The starting design is an antibody Fv that has no reliably predicted position on its target, a RelE/ParE family toxin from a Nocardia type II toxin-antitoxin system. All structures and binding outcomes here come from computation, not measurement.

Target: MKYAFEFRPAARRSLRAMPQADAIGLLNALTTLGDDPYAVNPAVKPLTGYAGLYRIRYGNYRAVYRVDDGRLVILVVHAGHRREIYRSL

Starting design: VH: EVQLVQSGAEVKKPGSSVKVSCKASGYNFTSYSISWVRQAPGQGLEWMGEILPLFDFIYYAQKFQGRVTITADESTSTAYMELSSLRSEDTAVYYCARSRLFSLIFQYWGQGTLVTVSS VL: NFMLTQPHSVSESPGKTVTISCTRSSGSIGSSYVQWYQQRPGSAPTTVIYRDSNRASGVPDRFSGSIDSSSNSASLTISGLKTEDEADYYCQSGDSSTRYVVFGGGTKLTVL

Backbone model:
């Protein structure tokens, strides 16, 4: 497996606070990044105004992440509802 | 390197419980799920349930709901599977297996733990 | 929930090609990824194919996986058979949204 996943404490708290079915859906979407986080993925977009940050969507939820190619790590920095996720960036 | 090392073989009487451990090393324990899969002698593989320790997300196969308890201890990087009300049909090799998050792809497997249920 | 059906056994000679089928009972085979595991006697399973057609690290390129939507099945194909390929092979799929995992019944491959 090429990339490992790490979660910042804020992302961990947000995923624990989500409805579990939505958190699992978002986590399943994240797993599709593991072999190649740069492969074409319609759920993924670069985060405007933040170099090196991407977001992936699942329903009304988003995860914001950074790819560390030196460590082969996808670092999830935030997660949350689409209406709230960008307020704390 | 990723390793999953399970506890040793057990012999149990019907009606008792067994708790099998799976010590993980070589990766960030909390960020990957651990599944439990068993195999009766001469039979196929049977999924029992999973845990993702990072969020305490736990799922059980319907067949085992009410008899199986899956837990994890982050401080020791160890997952556990406890099966209660043992019957002779529960004689099997019990495996732990790691998957990336909840991807259902079991890339790493423990060596297996034989549990024998007999009078 | 669904079942995955495999032939109980297959056999073929060294150097030949064998295909092991894995047929899904309900819902589309393409709605979830299919994995293939090899298990030798007394050993834990090891991954050979993941996500339908990707070989696991260290698996020879003579192993391949495929999906056939028309027969609602997955296949593991092993070309250039070697005696070391003699093992049990399991297909596996599931439903990642409801967290349900299904293994096929397993296929004993004999190389004669």
């Amino acid at each position: 497996m090429k990339y490992a996943f790490e979660f910042r404490p804020a992302a961990r708290r947000s995923l624990r606070a989500m409805p579990q079915a939505d958190a699992i859906g978002l986590l399943n979407a994240l797993t599709t990044l593991g072999d190649d986080p740069y492969a074409v993925n319609p759920a993924v977009k670069p985060l405007t105004g933040y170099a090196g940050l991407y977001r992936i969507r699942y329903g009304n939820y988003r995860a914001v992440y950074r790819v560390d190619d030196g460590r082969l790590v996808i670092l999830v920095v935030h997660a949350g509802h689409r209406r709230e996720i960008y307020r704390s960036l | 390197e990723v390793q999953l090392v399970q506890s040793g073989a057990e012999v149990k009487k019907p009606g008792s419980s067994v708790k099998v451990s799976c010590k993980a090393s070589g990766y960030n324990f909390t960020s990957y799920s651990i599944s439990w899969v068993r195999q009766a002698p001469g039979q196929g593989l049977e999924w029992m349930g999973e845990i993702l320790p990072l969020f305490d997300f736990i799922y059980y196969a319907q067949k085992f709901q009410g008899r199986v308890t899956i837990t994890a201890d982050e401080s020791t990087s160890t997952a556990y599977m406890e099966l209660s009300s043992l019957r002779s049909e529960d004689t099997a090799v019990y495996y732990c297996a790691r998957s990336r998050l909840f991807s259902l792809i079991f890339q790493y497997w423990g060596q297996g733990t034989l549990v024998t249920v007999s009078s | 929930n669904f079942m995955l059906t495999q032939p109980h056994s297959v056999s073929e000679s060294p150097g030949k090609t064998v295909t092991i089928s894995c047929t899904r009972s309900s819902g589309s085979i393409g709605s979830s990824y299919v994995q293939w595991y090899q298990q030798r006697p007394g050993s834990a399973p090891t991954t050979v194919i993941y996500r339908d057609s990707n070989r696991a690290s260290g698996v020879p390129d003579r192993f391949s996986g495929s999906i056939d939507s028309s027969s609602n099945s997955a296949s593991l194909t092993i070309s250039g058979l070697k005696t070391e390929d003699e093992a049990d092979y399991y297909c596996q799929s599931g439903d990642s949204s409801t967290r349900y995992v299904v293994f096929g019944g397993g296929t004993k491959l004999t190389v004669l």

Binder residues are marked VH or VL and numbered sequentially along each chain.

## Design 1: VH 57

Q: What happens when CDR-H2 trades a ring for a small branched side chain, F to V at position 57 of VH?

A: Predicted binding stays about the same. Neither version settles into a dependable pose, so contacts cannot say why, and the swap is not kept.

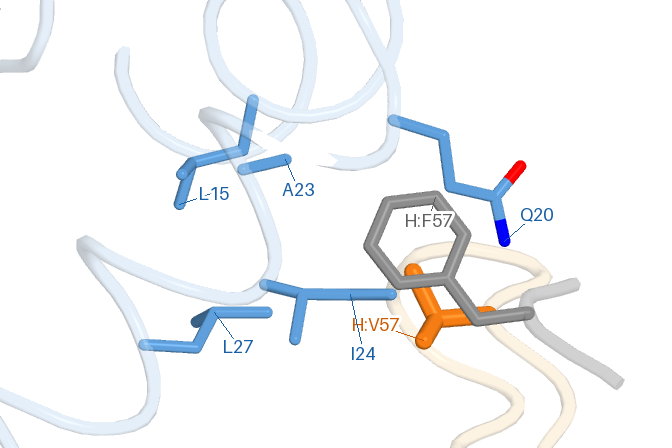
VH F to V at position 57, with the old side chain gray, the new one orange, and target L15, Q20, A23, I24 and L27 blue. Dashes in these pictures mark polar contacts in a single prediction; the text counts only contacts that most of the models share.

## Design 2: VL 50

Q: How does a positive charge in the framework fare, Y to K at position 50 of VL?

A: It is predicted to bind about as tightly as the start. The tyrosine's contacts are uncertain, and the lysine finds no consistent partner on the target. VL Y50 stays.

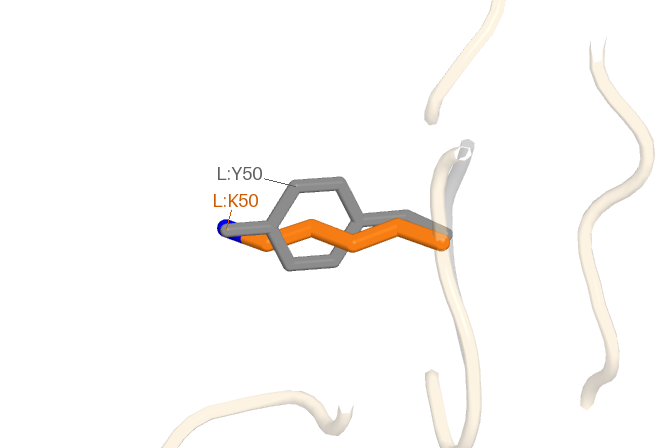
VL Y to K at position 50, with the old binder overlaid on the new pose and no target residue near enough to draw.

## Design 3: VH 59 and 103

Q: Suppose VH gains two charges, Y to D at position 59 and S to R at position 103. What follows?

A: The pair is predicted to impair binding and is dropped. With no trustworthy pose, the loss cannot be traced to either the CDR-H2 or the CDR-H3 swap.

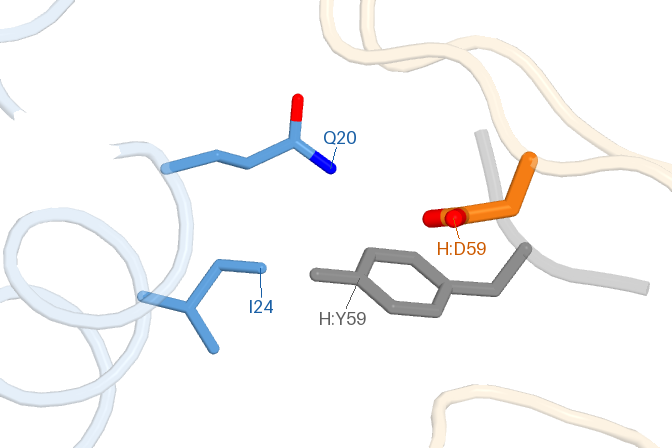
VH Y to D at position 59, with target Q20 and I24.

## Design 4: VH 52 and 57

Q: What if a ring moves within VH CDR-H2, through L to F at position 52 and F to S at position 57?

A: Predicted binding hardly changes. Where the start has no clear contacts, VH F52 rests against target L27 and VH S57 grazes target Q20. Neither swap is kept.

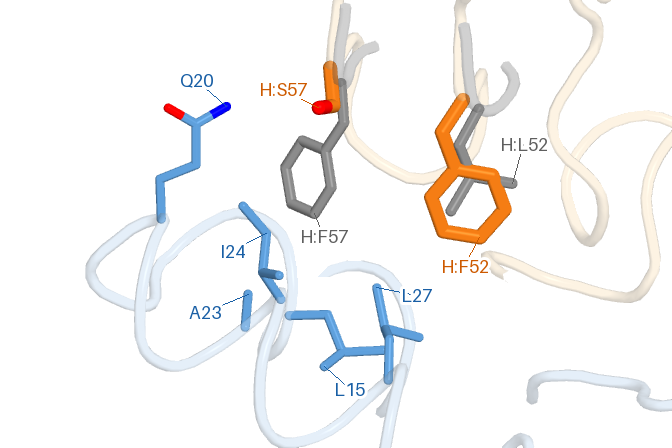
VH L to F at position 52 and F to S at position 57, with target Q20, I24 and L27.

## Design 5: VH 54

Q: How does CDR-H2 respond to L to K at position 54 of VH?

A: This design is predicted to bind more weakly, so leucine stays. A charge may be costly where a hydrophobic side chain sat, though no reliable pose backs that inference.

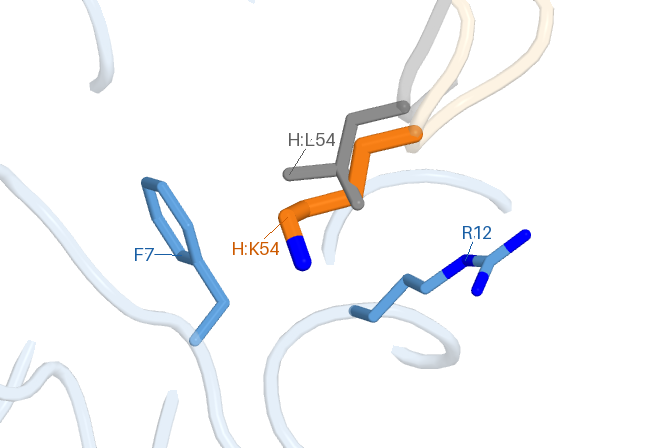
VH L to K at position 54, with target F7 and R12.

## Design 6: VH 55 and 58

Q: What comes of a larger ring and a polar amide in VH, F to W at position 55 and I to Q at position 58?

A: Together they are predicted to impair binding, and both are discarded. The binder's placement remains uncertain, leaving the cause open.

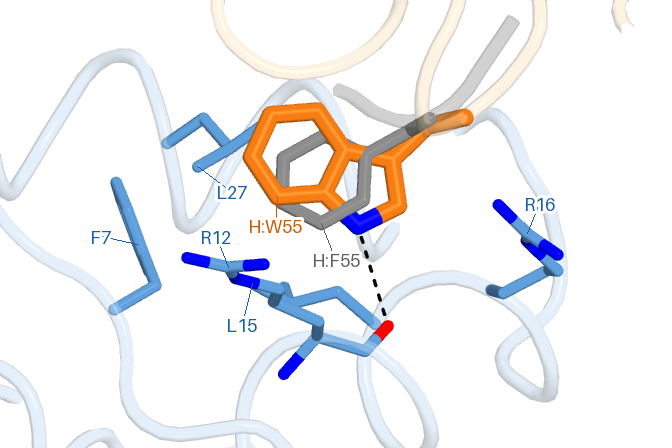
VH F to W at position 55, with target F7, R12, L15, R16 and L27.

## Design 7: VH 52 and 54

Q: Two VH leucines change, L to I at position 52 and L to Q at position 54. Which way does binding go?

A: It is predicted to stay roughly level. One swap shifts a branch and the other adds polarity without charge, but neither has contacts that can be assigned. Both leucines remain.

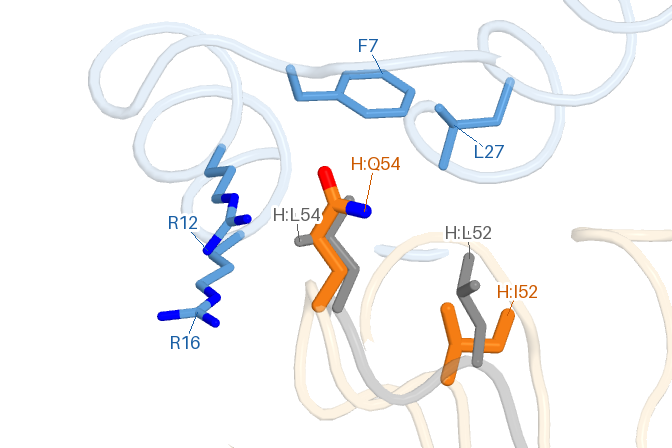
VH L to I at position 52 and L to Q at position 54, with target F7, R12, R16 and L27.

## Design 8: VH 54 and 55

Q: What about L to M at position 54 with F to Y at position 55, both in VH?

A: Weaker binding is predicted, and the pair is set aside. Methionine adds flexibility and tyrosine a hydroxyl, but without a settled pose the result goes unexplained.

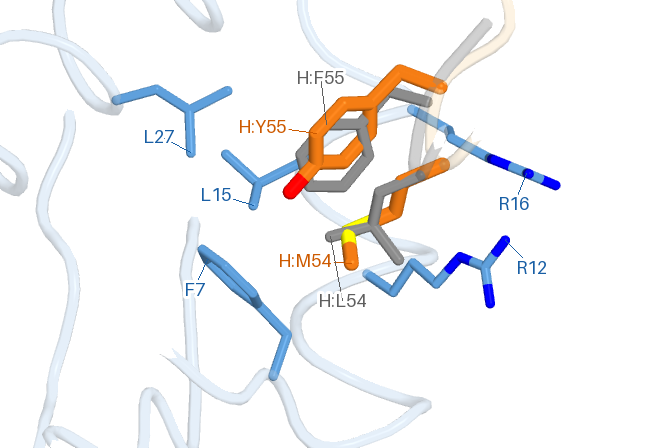
VH L to M at position 54 and F to Y at position 55, with target F7, R12, L15, R16 and L27.

## Design 9: VH 57 and 102

Q: How does VH fare with two phenylalanines replaced, F to L at position 57 and F to H at position 102?

A: The design is predicted to bind more weakly and is dropped. Histidine's polarity in CDR-H3 might contribute, but the swaps come together and the pose is unresolved.

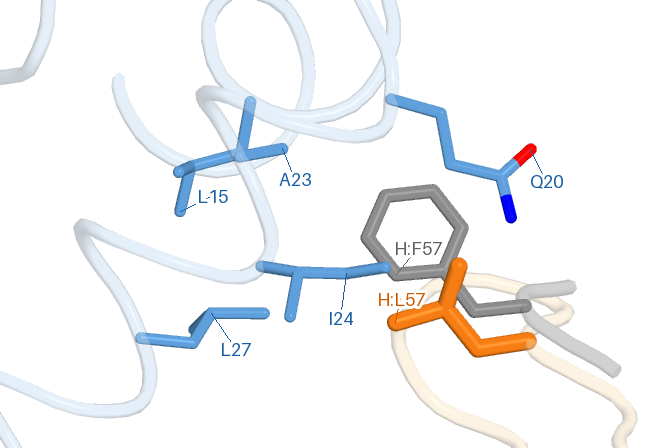
VH F to L at position 57, with target Q20, A23, I24 and L27.

## Design 10: VH 101

Q: What is the effect of one carbon fewer in CDR-H3, L to V at position 101 of VH?

A: The swap is predicted to impair binding, so leucine stays. Its reach or shape may matter, although neither version gives dependable contacts.

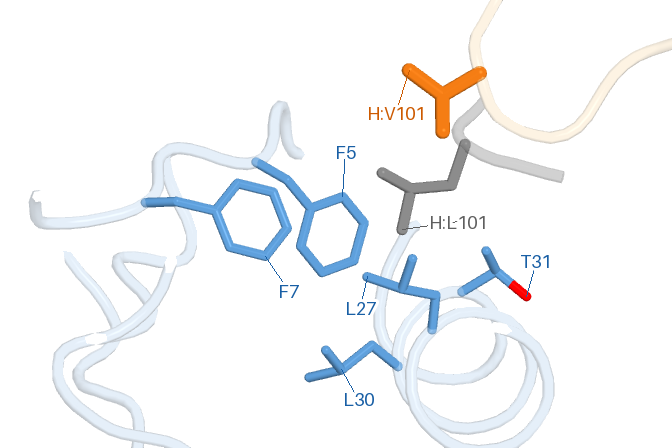
VH L to V at position 101, with target F5, F7, L27, L30 and T31.

## Design 11: VH 57 and 101

Q: And a bigger residue there, L to F at position 101, alongside F to Q at position 57 of VH?

A: This combination is predicted to bind more weakly too. Neither replacement of VH L101 helps, which hints at a preferred shape, but the second swap and an uncertain pose cloud the inference. Neither is retained.

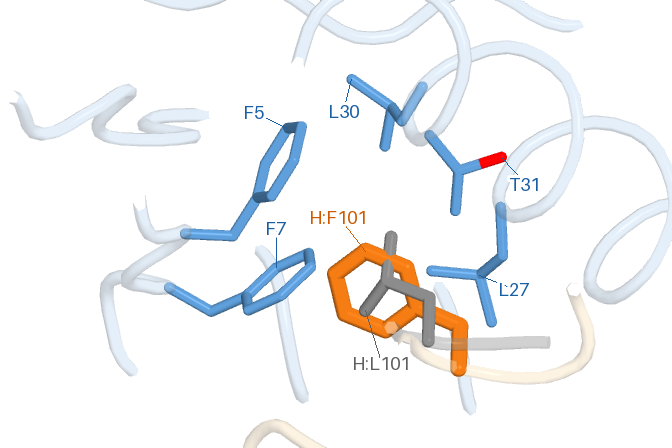
VH L to F at position 101, with target F5, F7, L27, L30 and T31.

## Design 12: VH 107

Q: What does a polar-to-hydrophobic swap in CDR-H3 do, Q to L at position 107 of VH?

A: It leaves predicted binding much as it was. The glutamine has no assignable contacts, while the leucine lies against target M1 without evident benefit. The start remains the best design so far.

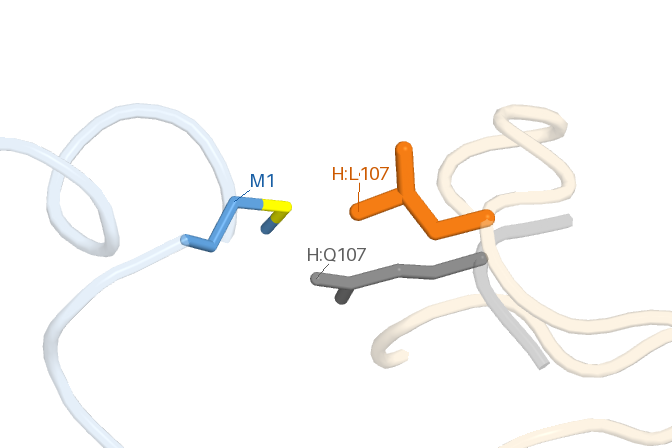
VH Q to L at position 107, with target M1.

## Design 13: VH 28 and 102

Q: What follows from N to D at position 28 and F to L at position 102 of VH?

A: The design is predicted to bind more tightly and becomes the best design so far, carrying both swaps forward. Contacts now come into focus: VH L102 nestles against target I24 and L27, while VH D28, in CDR-H1, only brushes target F5. Leucine plausibly suits that hydrophobic helix face, but neither swap is tested alone, so neither can claim the gain.

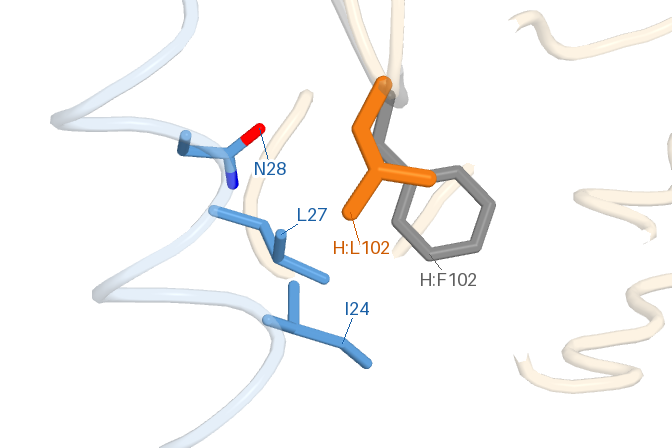
VH F to L at position 102, with target I24, L27 and N28.

## Design 14: VH 59

Q: Building on design 13, how does Y to V at position 59 of VH fare?

A: It is predicted to impair binding, so tyrosine stays. VH Y59 hydrogen-bonds to target Q20 and leans on target I24, whereas valine keeps no lasting contact. Valine has no hydroxyl and is probably too short to reach the helix.

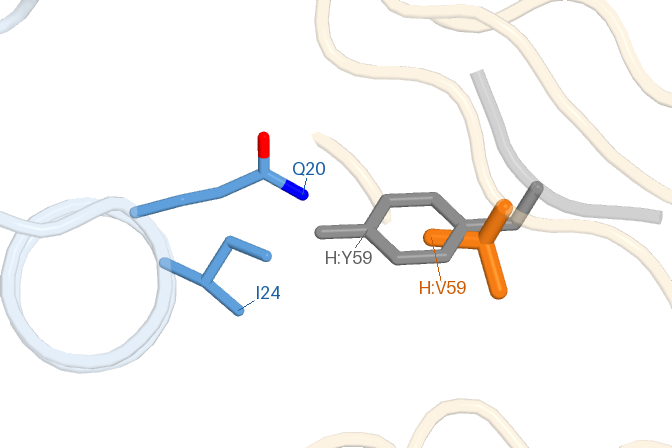
VH Y to V at position 59, with target Q20 and I24.

## Design 15: VH 52 and 57

Q: What if VH takes two hydroxyls, L to Y at position 52 and F to T at position 57?

A: Binding is predicted to be weaker than for design 13, and both are dropped. VH Y52 presses on target L27, which leucine only skimmed. However, VH F57 covered target Q20, A23, I24 and L27, and threonine just grazes Q20.

Elsewhere, VH T30, S31 and Y32 gain contacts with target R12, F7 and F5 respectively, while VH R100 loses its hydrogen bonds to the backbone of target M1 and Y3 and its packing against F5. The losses appear to outweigh the gains.

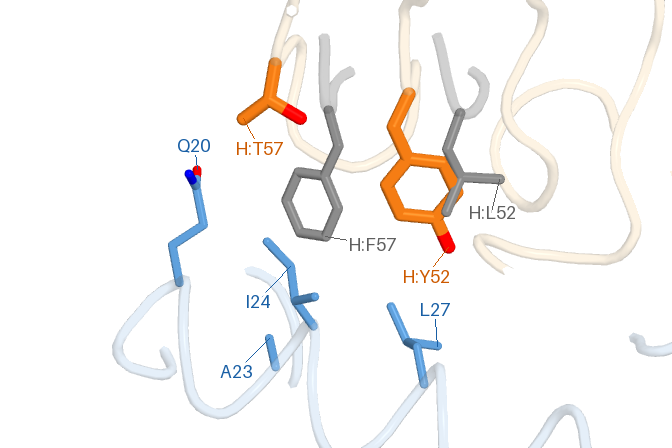
VH L to Y at position 52 and F to T at position 57, with target Q20, A23, I24 and L27.

## Design 16: VH 100

Q: What happens with a proline in CDR-H3, R to P at position 100 of VH?

A: The swap is predicted to improve binding and joins the best design so far. Arginine hydrogen-bonds to the backbone of target M1 and Y3 and lies against M1 and F5; proline keeps only the M1 packing. Meanwhile, VL R51 gains a hydrogen bond to the backbone of target T31, and VL R99 meets target I24 as VH F57 leaves it. Proline may stiffen the loop or spare the cost of burying a charge, offsetting the lost bonds.

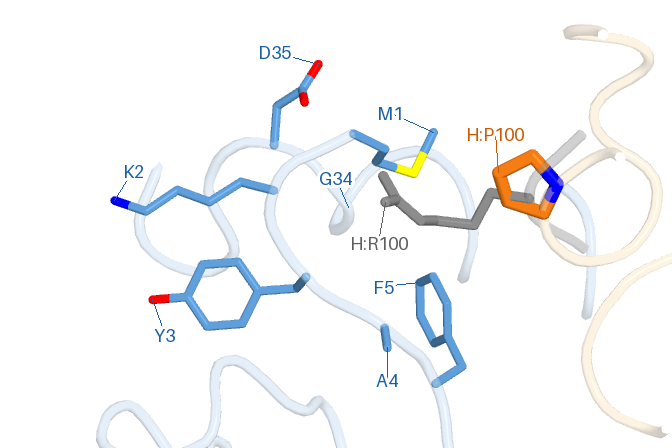
VH R to P at position 100, with target M1, Y3, F5 and D35.

## Design 17: VH 55

Q: How does an aliphatic side chain compare with a ring, F to L at position 55 of VH?

A: This design is predicted to bind far more tightly than design 16, and the swap is kept. Phenylalanine touches target F7, R12, L15, R16 and L27, while leucine confines itself to the hydrophobic L15 and L27. The backbones of VH P53 and L54 gain hydrogen bonds to target R12, and VH L54 reaches target L27, although the VL contacts gained in design 16 disappear. The smaller side chain probably lets CDR-H2 settle closer to the target.

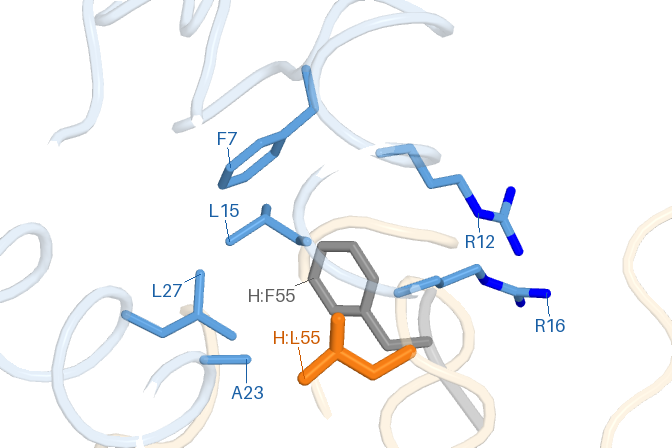
VH F to L at position 55, with target F7, R12, L15, R16 and L27.

## What the target wants

Design 17 is the best overall and is predicted to bind far more tightly than the start, with a well-defined modelled interface. Its swaps are all in VH: N to D at position 28, F to L at position 55, R to P at position 100 and F to L at position 102.

Final design: VH: EVQLVQSGAEVKKPGSSVKVSCKASGYDFTSYSISWVRQAPGQGLEWMGEILPLLDFIYYAQKFQGRVTITADESTSTAYMELSSLRSEDTAVYYCARSPLLSLIFQYWGQGTLVTVSS VL: NFMLTQPHSVSESPGKTVTISCTRSSGSIGSSYVQWYQQRPGSAPTTVIYRDSNRASGVPDRFSGSIDSSSNSASLTISGLKTEDEADYYCQSGDSSTRYVVFGGGTKLTVL

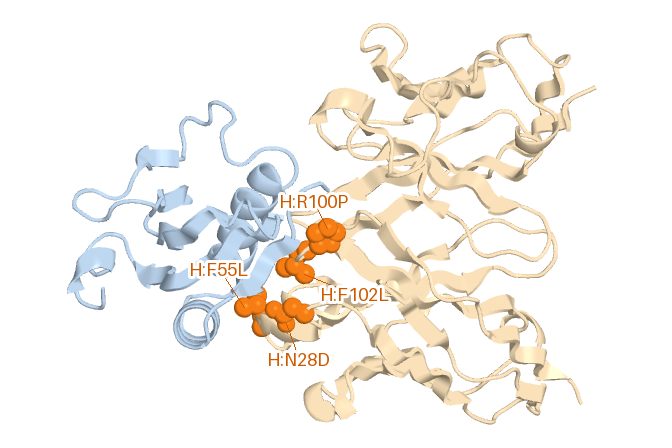
The whole final complex, with the target pale blue, the binder pale orange and side chains that differ from the start as orange spheres.

The predictions favor a hydrophobic core of leucines around target L27. VH L54, L55, L101 and L102 all touch it, and between them cover target F5, F7, L15, I24 and L30. Alongside, VH F57 lies against target Q20 and I24, and the compact VH P100 against target M1 and F5.

Around that core, they favor complementary polar groups. Target R12 and R16 hydrogen-bond to the CDR-H2 backbone and form salt bridges with VH E74 and D56 respectively. Target D35 pairs with VL R51 and hydrogen-bonds to VL Y50. VH S31 and Y32 bond to the backbone of target F5, and the backbone of VL S96 to target N28.

Single swaps argue against lysine at VH 54 and valine at VH 59 or 101, and for leucine over phenylalanine at VH 55 and proline over arginine at VH 100. Larger rings at VH 55 or 101 also look unpromising, though they appear only in paired swaps. Overall, the predictions favor medium-sized hydrophobic side chains that cover the target's helix and strand while leaving the binder's backbone room to reach the target's arginines.